# Building a nanobody against a DUF1893 domain-containing protein: one change at a time

The difficulty with this site is that it asks for two kinds of chemistry side by side. One part is a strand with nonpolar side chains and backbone groups that can hydrogen-bond. Next to it are helices carrying lysines, histidines and acids, with a proline among them. A binder has to bury greasy surface without stranding polar groups, and place any charge with care.

The target is a DUF1893 domain-containing protein from Gudongella, and the binder is a nanobody. All the structures here are models, and whether each change helped or hurt binding was predicted by computer, never tested in the lab. Numbering runs sequentially along each chain as shown, not by an antibody scheme.

Target sequence: MDKLGIAKKYLYDNDLKLVVMKDGIPLAISTDRGIKPVYDVYTKELHHLEGAYIADRVTGKAAAMLLSEAGIKGIYTDLISDAAIEILEQYPILVEYKKRVPYILNREGNDMCPIEKISRRVDDVEGLIKGIEEFFVQVGTTRRGAR

Starting nanobody: QVQLQESGGGLVQAGGSLTLSCAVSGLTLSNVLMGWFRQAPGKEREFVAAIRTSSGTPYYTDSVKGRFTISRDNAKNTVFLQMNSLKPEDTAVYYCAADPSKRSIITTRVESYDYWGQGTQVTVSS

In the starting model, most of the contact came from CDR3. Binder I106 paired backbone to backbone with the target's I29, and T108 did the same with L27. I105 sat against the target's P37, D40 and V41, while S104 lay near D32, K36 and P37. R103 formed a salt bridge with the target's E45, and S112 hydrogen-bonded to that same residue. R109 rested on the target's H48. From CDR2, Y59 reached the target's Y10 and I29, and the framework residue K65 hydrogen-bonded to N14.

Each round below tests one change on the current lead, which is replaced only when a change is predicted to improve on it.

## Round 1: T107Y

T107Y in CDR3 was a poorer predicted binder than the starting design, so T107 stayed. The threonine had only light contact with the target's L27 and E45. With tyrosine the model gave no reliable placement, so no new contacts can be read. The much larger aromatic ring may simply have been too big for this spot.

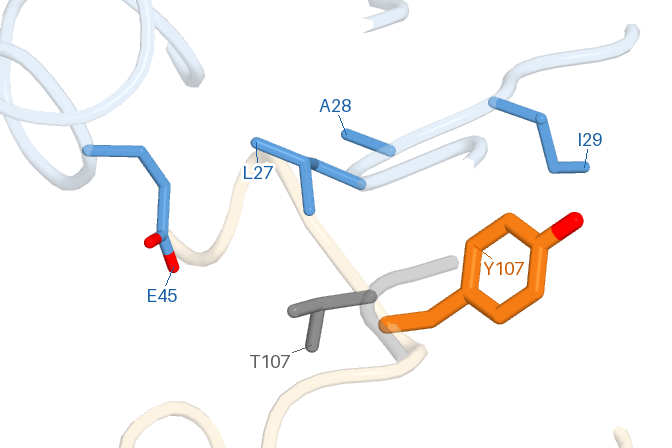
T107Y, with the variant laid onto the earlier design's pose: old side chain gray, new one orange, and the target's L27, A28, I29 and E45 blue. These views use one predicted model apiece and draw its polar contacts as dashes; the discussion ignores those that don't recur across predictions.

## Round 2: S104V

S104V, also in CDR3, was predicted to be helpful and became the current lead. The serine had hydrogen-bonded to the target's D32 through its side chain and to S30 and D40 through its backbone. Valine kept the backbone bond to D40 and the contact with D32, K36 and P37, but lost the other bonds. Binder E111 also picked up a hydrogen bond to the target's H48. A likely reason for the gain is that a nonpolar side chain suits the surface by P37 better than a hydroxyl does.

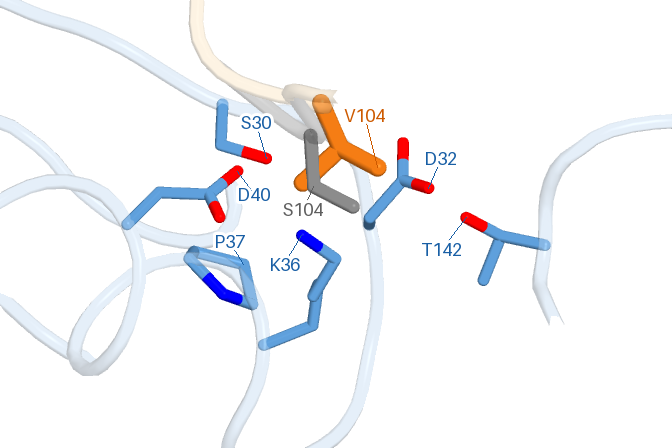
S104V, shown with the target's S30, D32, K36, P37, D40 and T142.

## Round 3: V104A

V104A was predicted to bind more weakly than the current lead, and V104 was kept. Alanine still touched the target's D32, K36 and P37, and its backbone hydrogen-bonded to both S30 and D40. The bond from binder E111 to the target's H48 disappeared. Alanine is nonpolar too, so the loss probably reflects its smaller size, which covers less surface.

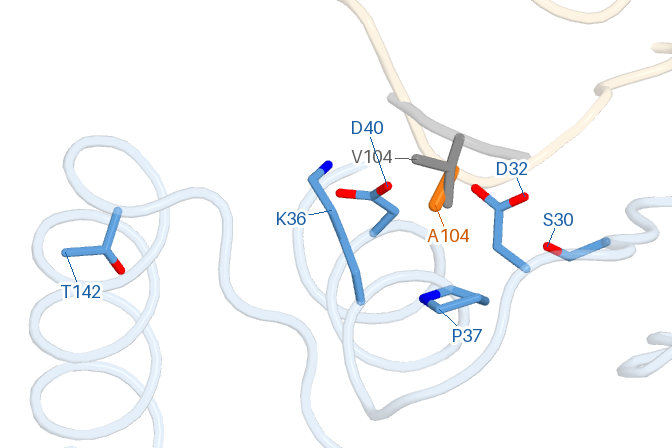
V104A, shown with the target's S30, D32, K36, P37, D40 and T142.

## Round 4: I105H

I105H was predicted to be very harmful, and the lead did not change. The isoleucine in CDR3 had been lying against the target's P37, D40 and V41. The histidine model was too uncertain to show what replaced those contacts. Swapping an aliphatic side chain for a polar ring probably cost nonpolar contact with P37 and V41.

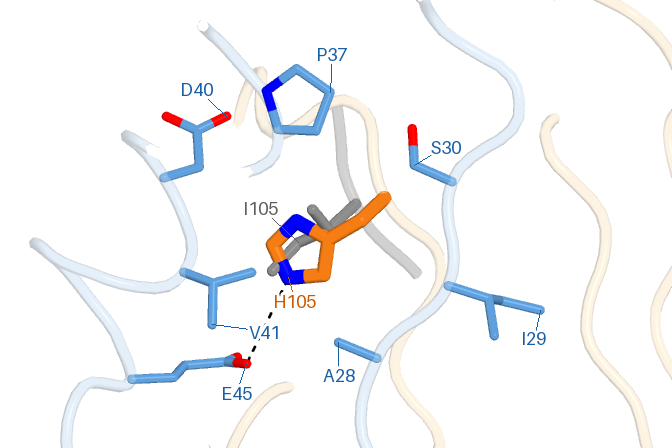
I105H, shown with the target's A28, I29, S30, P37, D40, V41 and E45.

## Round 5: V104M

V104M made a much poorer predicted binder, so valine remained. It had been in contact with the target's D32, K36 and P37, with a backbone hydrogen bond to D40. No dependable pose emerged for methionine. Since methionine is also nonpolar, its extra length is the likelier problem.

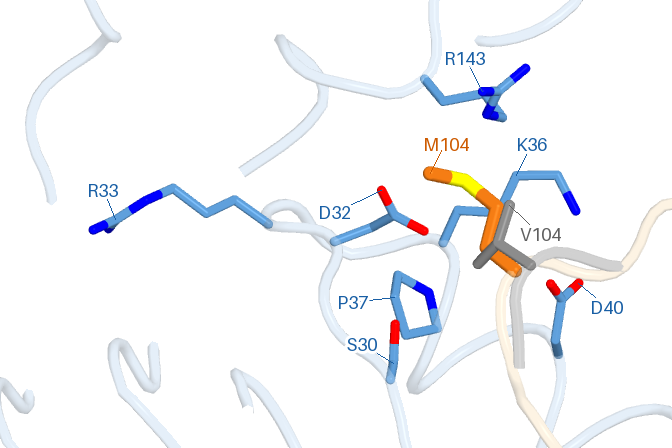
V104M, shown with the target's S30, D32, R33, K36, P37, D40 and R143.

## Round 6: V104G

With V104G, predicted affinity was far lower, and the change was dropped. Glycine has no side chain to replace valine's contact with the target's D32, K36 and P37. It also makes the backbone more flexible, which may have unsettled the loop. The model could not place this variant with confidence, so the fate of the backbone bond to D40 is unknown.

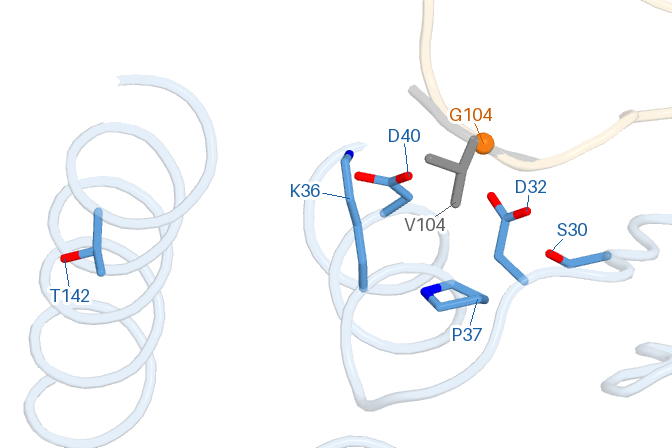
V104G, shown with the target's S30, D32, K36, P37, D40 and T142.

## Round 7: V104T

V104T was also predicted to bind far more weakly, leaving V104 in the lead. Threonine is close to valine in size and shape but puts a hydroxyl where valine has a methyl. That points to polarity as a cost beside the target's P37. It is only a partial answer, because serine, polar as well, had been tolerated here in the starting design. The threonine pose was too doubtful to settle the matter.

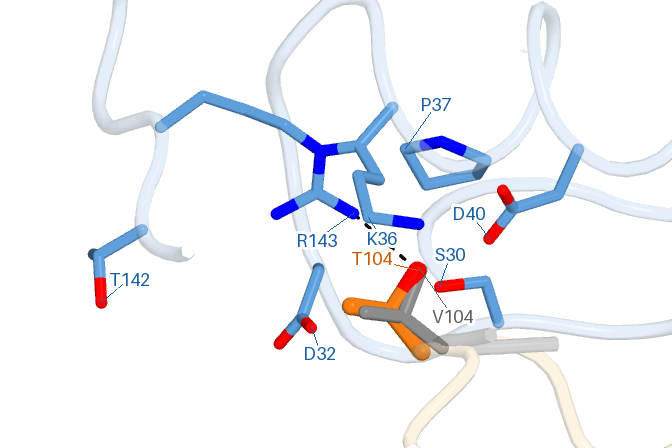
V104T, shown with the target's S30, D32, K36, P37, D40, T142 and R143.

## Round 8: I105L

I105L was predicted to be strongly harmful, and I105 stayed. Leucine has the same number of carbons as isoleucine and is just as nonpolar, but it branches one carbon further out. The shape of the side chain against the target's P37, D40 and V41 therefore seems to matter, not just its greasiness. Without a trustworthy leucine pose, that remains an inference.

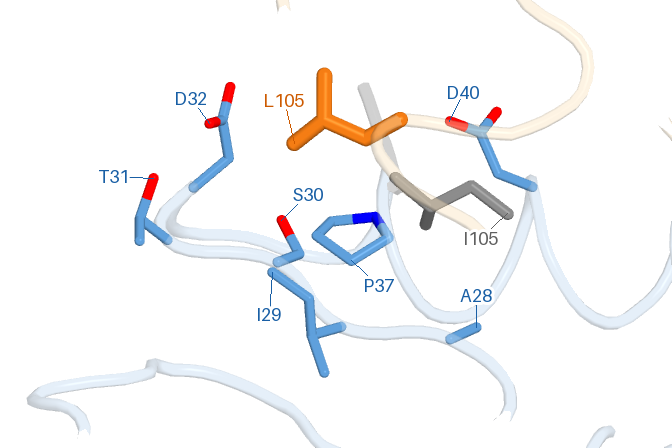
I105L, with the variant laid onto the earlier design's pose, shown with the target's A28, I29, S30, T31, D32, P37 and D40.

## Round 9: I106V

I106V gave a much poorer predicted binder, and the lead kept its isoleucine. I106 both paired with the backbone of the target's I29 and rested against that residue's side chain. Valine is only one carbon shorter, so lost nonpolar contact with I29 is a plausible cause. The size of the drop is still surprising, and the uncertain model doesn't explain it.

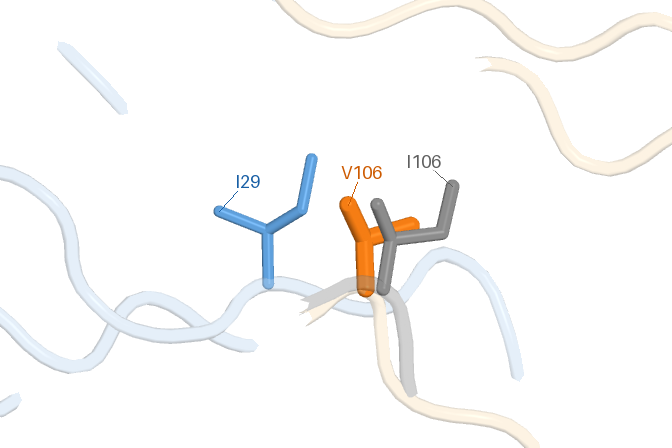
I106V, shown with the target's I29.

## Round 10: T108R

T108R was predicted to be harmful, though less drastically than the changes just before it, and T108 was retained. The threonine side chain had hydrogen-bonded to the backbone of the target's P26 and L27, and its own backbone had paired with L27. Arginine is much longer and carries a charge, which probably fits poorly where a small hydroxyl had been working. Its pose could not be trusted.

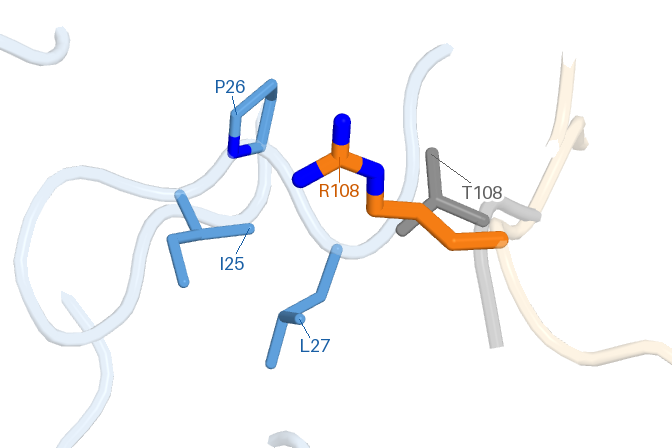
T108R, shown with the target's I25, P26 and L27.

## Round 11: S112D

S112D was predicted to weaken binding greatly, so the lead was unchanged. Here S112 had hydrogen-bonded to the target's E45. Aspartate would bring a negative charge towards another negative charge, and repulsion is the simplest explanation. The model offered no firm placement to check it against.

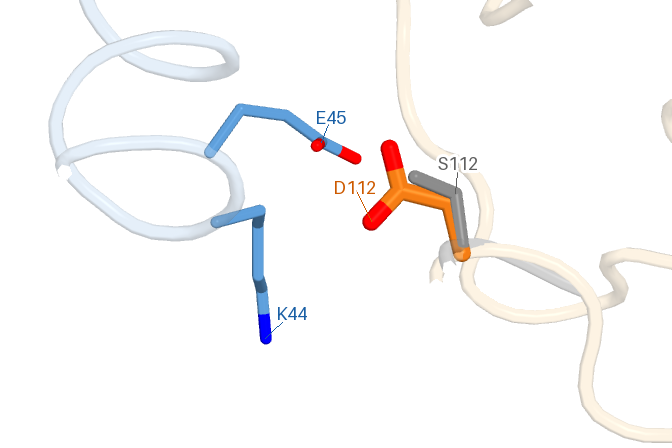
S112D, with the variant laid onto the earlier design's pose, shown with the target's K44 and E45.

## Round 12: K102R

K102R was predicted to be harmless, with affinity about level with the lead, and it was not carried forward. K102 had been lying against the target's R143 despite their like charges. Arginine gave up that contact, and its backbone hydrogen-bonded to the target's K36 instead. Both side chains are long and positively charged, which fits the lack of any clear difference.

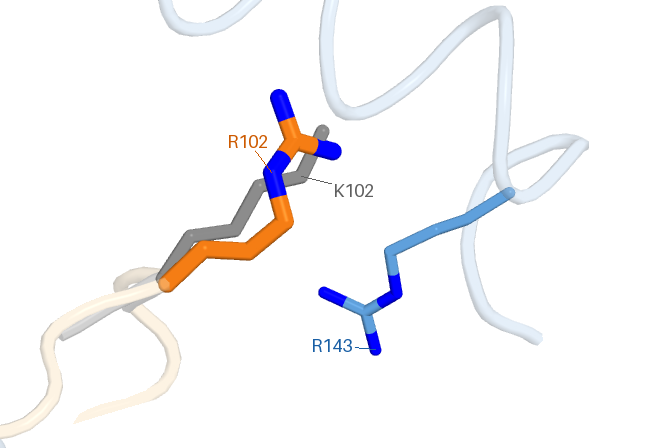
K102R, shown with the target's R143.

## Round 13: Y59D

Y59D, in CDR2, was a far poorer predicted binder, and Y59 stayed. In the lead, the tyrosine hydrogen-bonded to the target's Y10 and covered Y10, P26 and I29. Aspartate is smaller and charged, and a charge is probably costly beside P26 and I29. No clear pose was available for it.

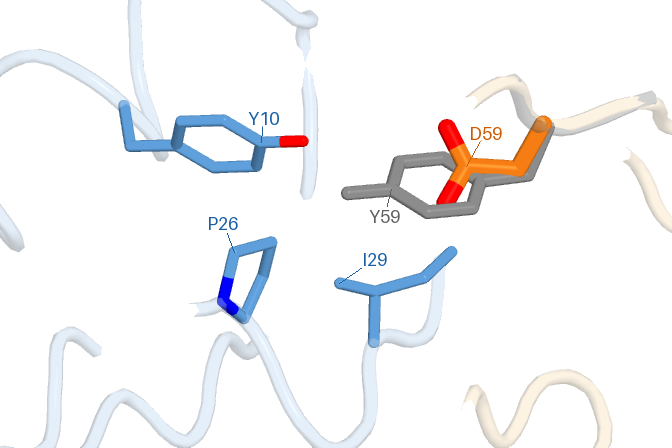
Y59D, with the variant laid onto the earlier design's pose, shown with the target's Y10, P26 and I29.

## Round 14: T107V

T107V was predicted to be very harmful, and the threonine was kept. Valine matches it closely in size but lacks the hydroxyl, so a loss of polarity may be to blame. The contacts don't account for so large an effect, though: T107 had only grazed the target's L27, A28 and E45, and the valine pose was unreliable.

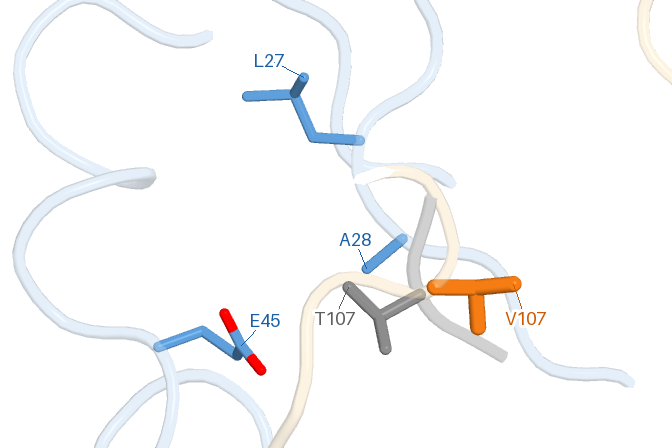
T107V, with the variant laid onto the earlier design's pose, shown with the target's L27, A28 and E45.

## Round 15: Y59R

Y59R was predicted to bind much more weakly, so tyrosine remained in the lead. Arginine is long enough to reach across the surface, but it too brings a charge to the nonpolar patch around the target's P26 and I29. With aspartate also failing, the sign of the charge seems to matter less than having one. The arginine model was not dependable.

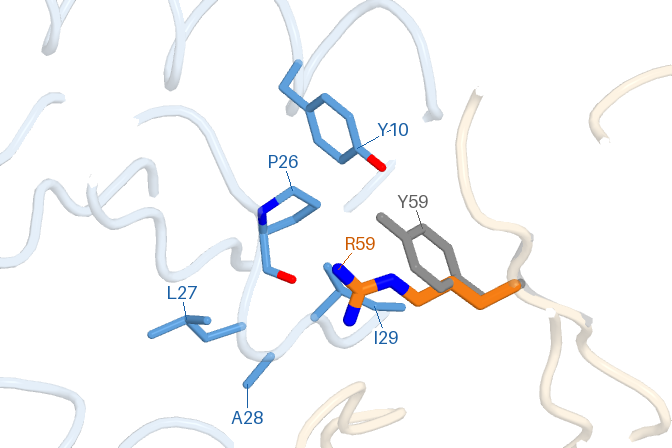
Y59R, with the variant laid onto the earlier design's pose, shown with the target's Y10, P26, L27, A28 and I29.

## Round 16: Y59M

Y59M was a far better predicted binder and became the current lead, alongside V104. Methionine gave up the hydrogen bond and the contact with the target's Y10 but stayed against P26 and I29. The bond between binder E111 and the target's H48 was lost as well. An uncharged, flexible, nonpolar side chain plausibly suits P26 and I29, though the list of contacts alone would not have predicted so large a gain.

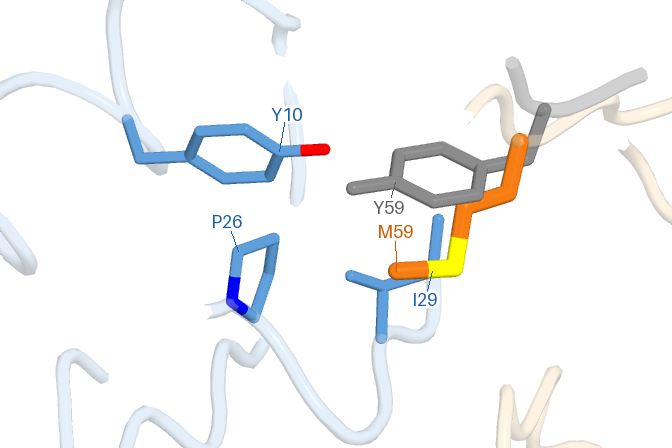
Y59M, shown with the target's Y10, P26 and I29.

## Round 17: T107Y, on the Y59M lead

T107Y was again predicted to be harmful, this time strongly, and T107 stayed. In this lead the threonine was better engaged, with side-chain hydrogen bonds to the backbone of the target's L27 and to E45. Tyrosine also has a hydroxyl, so its bulk is the likelier fault. Once more, the pose was unclear.

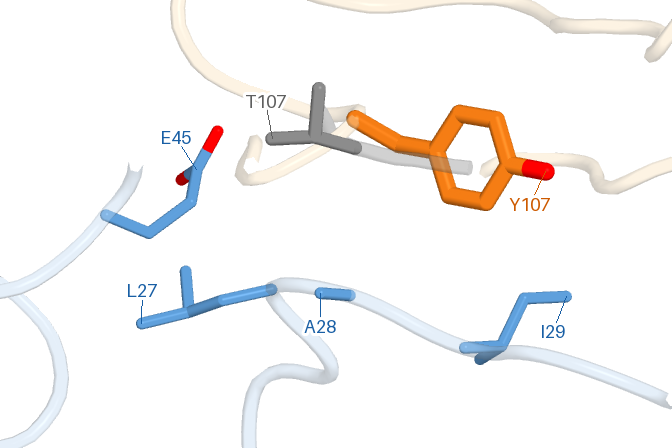
T107Y, with the variant laid onto the earlier design's pose, shown with the target's L27, A28, I29 and E45.

## Round 18: R109A

R109A was predicted to bind more tightly and was carried forward. R109 had hydrogen-bonded to the target's H48 and lain against it, whereas A109 touched E45. Binder M59 now reached the target's L27, and E111 hydrogen-bonded to H47. Against that, binder D99 lost its salt bridge to K44, and R103 lost its links to D40 and T43. The contacts don't explain the gain; less crowding from a smaller side chain is one possibility.

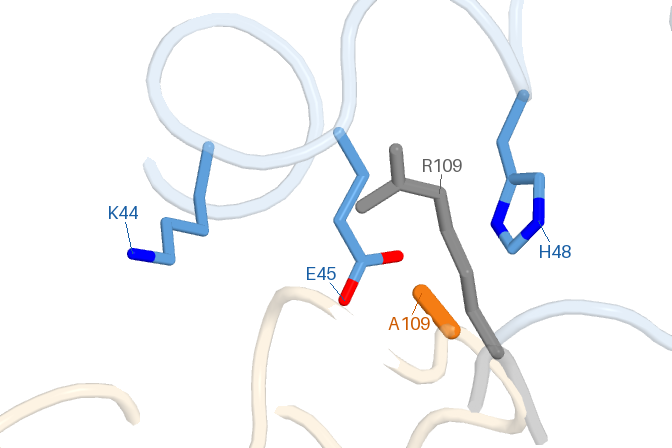
R109A, shown with the target's K44, E45 and H48.

## The finished design

The best design overall carries Y59M, S104V and R109A, and it is predicted to bind far more tightly than the starting nanobody.

Final nanobody: QVQLQESGGGLVQAGGSLTLSCAVSGLTLSNVLMGWFRQAPGKEREFVAAIRTSSGTPMYTDSVKGRFTISRDNAKNTVFLQMNSLKPEDTAVYYCAADPSKRVIITTAVESYDYWGQGTQVTVSS

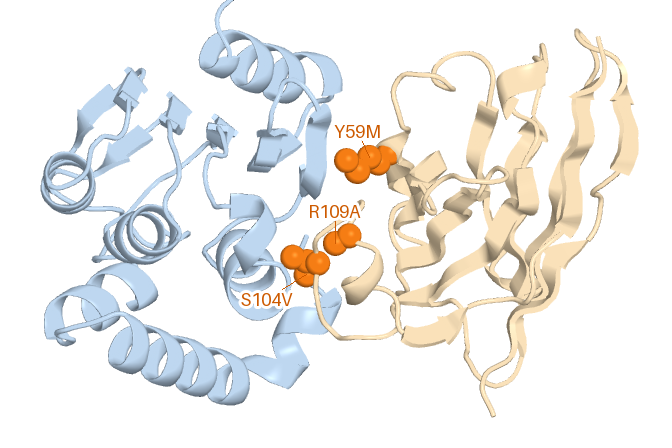
The whole final complex, with the target pale blue, the binder pale orange, and the side chains that differ from the start as orange spheres.

## What this target wants from a binder

The predictions favor a mostly nonpolar CDR3 tip held in place by backbone pairing. At 104, they favor valine: alanine and glycine offer less, methionine is longer, and serine and threonine are polar, and all of them did worse. Isoleucine is preferred at 105, against the target's P37 and V41, and at 106, against I29. Even leucine at 105 and valine at 106 were predicted to be costly.

Small hydroxyl side chains are favored at 107, 108 and 112, where they hydrogen-bond to the target's L27 and E45. Bulk at 107, a long charged side chain at 108 and a negative charge at 112 all look worth avoiding. At 59, the predictions favor uncharged side chains over the target's P26 and I29, methionine well ahead of tyrosine, with either charge strongly disfavored.

The preference for alanine over arginine at 109 is less well understood. It was seen only after Y59M and S104V were in place, and no other residue was tried there. R103 and E111 also touch the target in the final model, but neither was varied, so their importance remains open.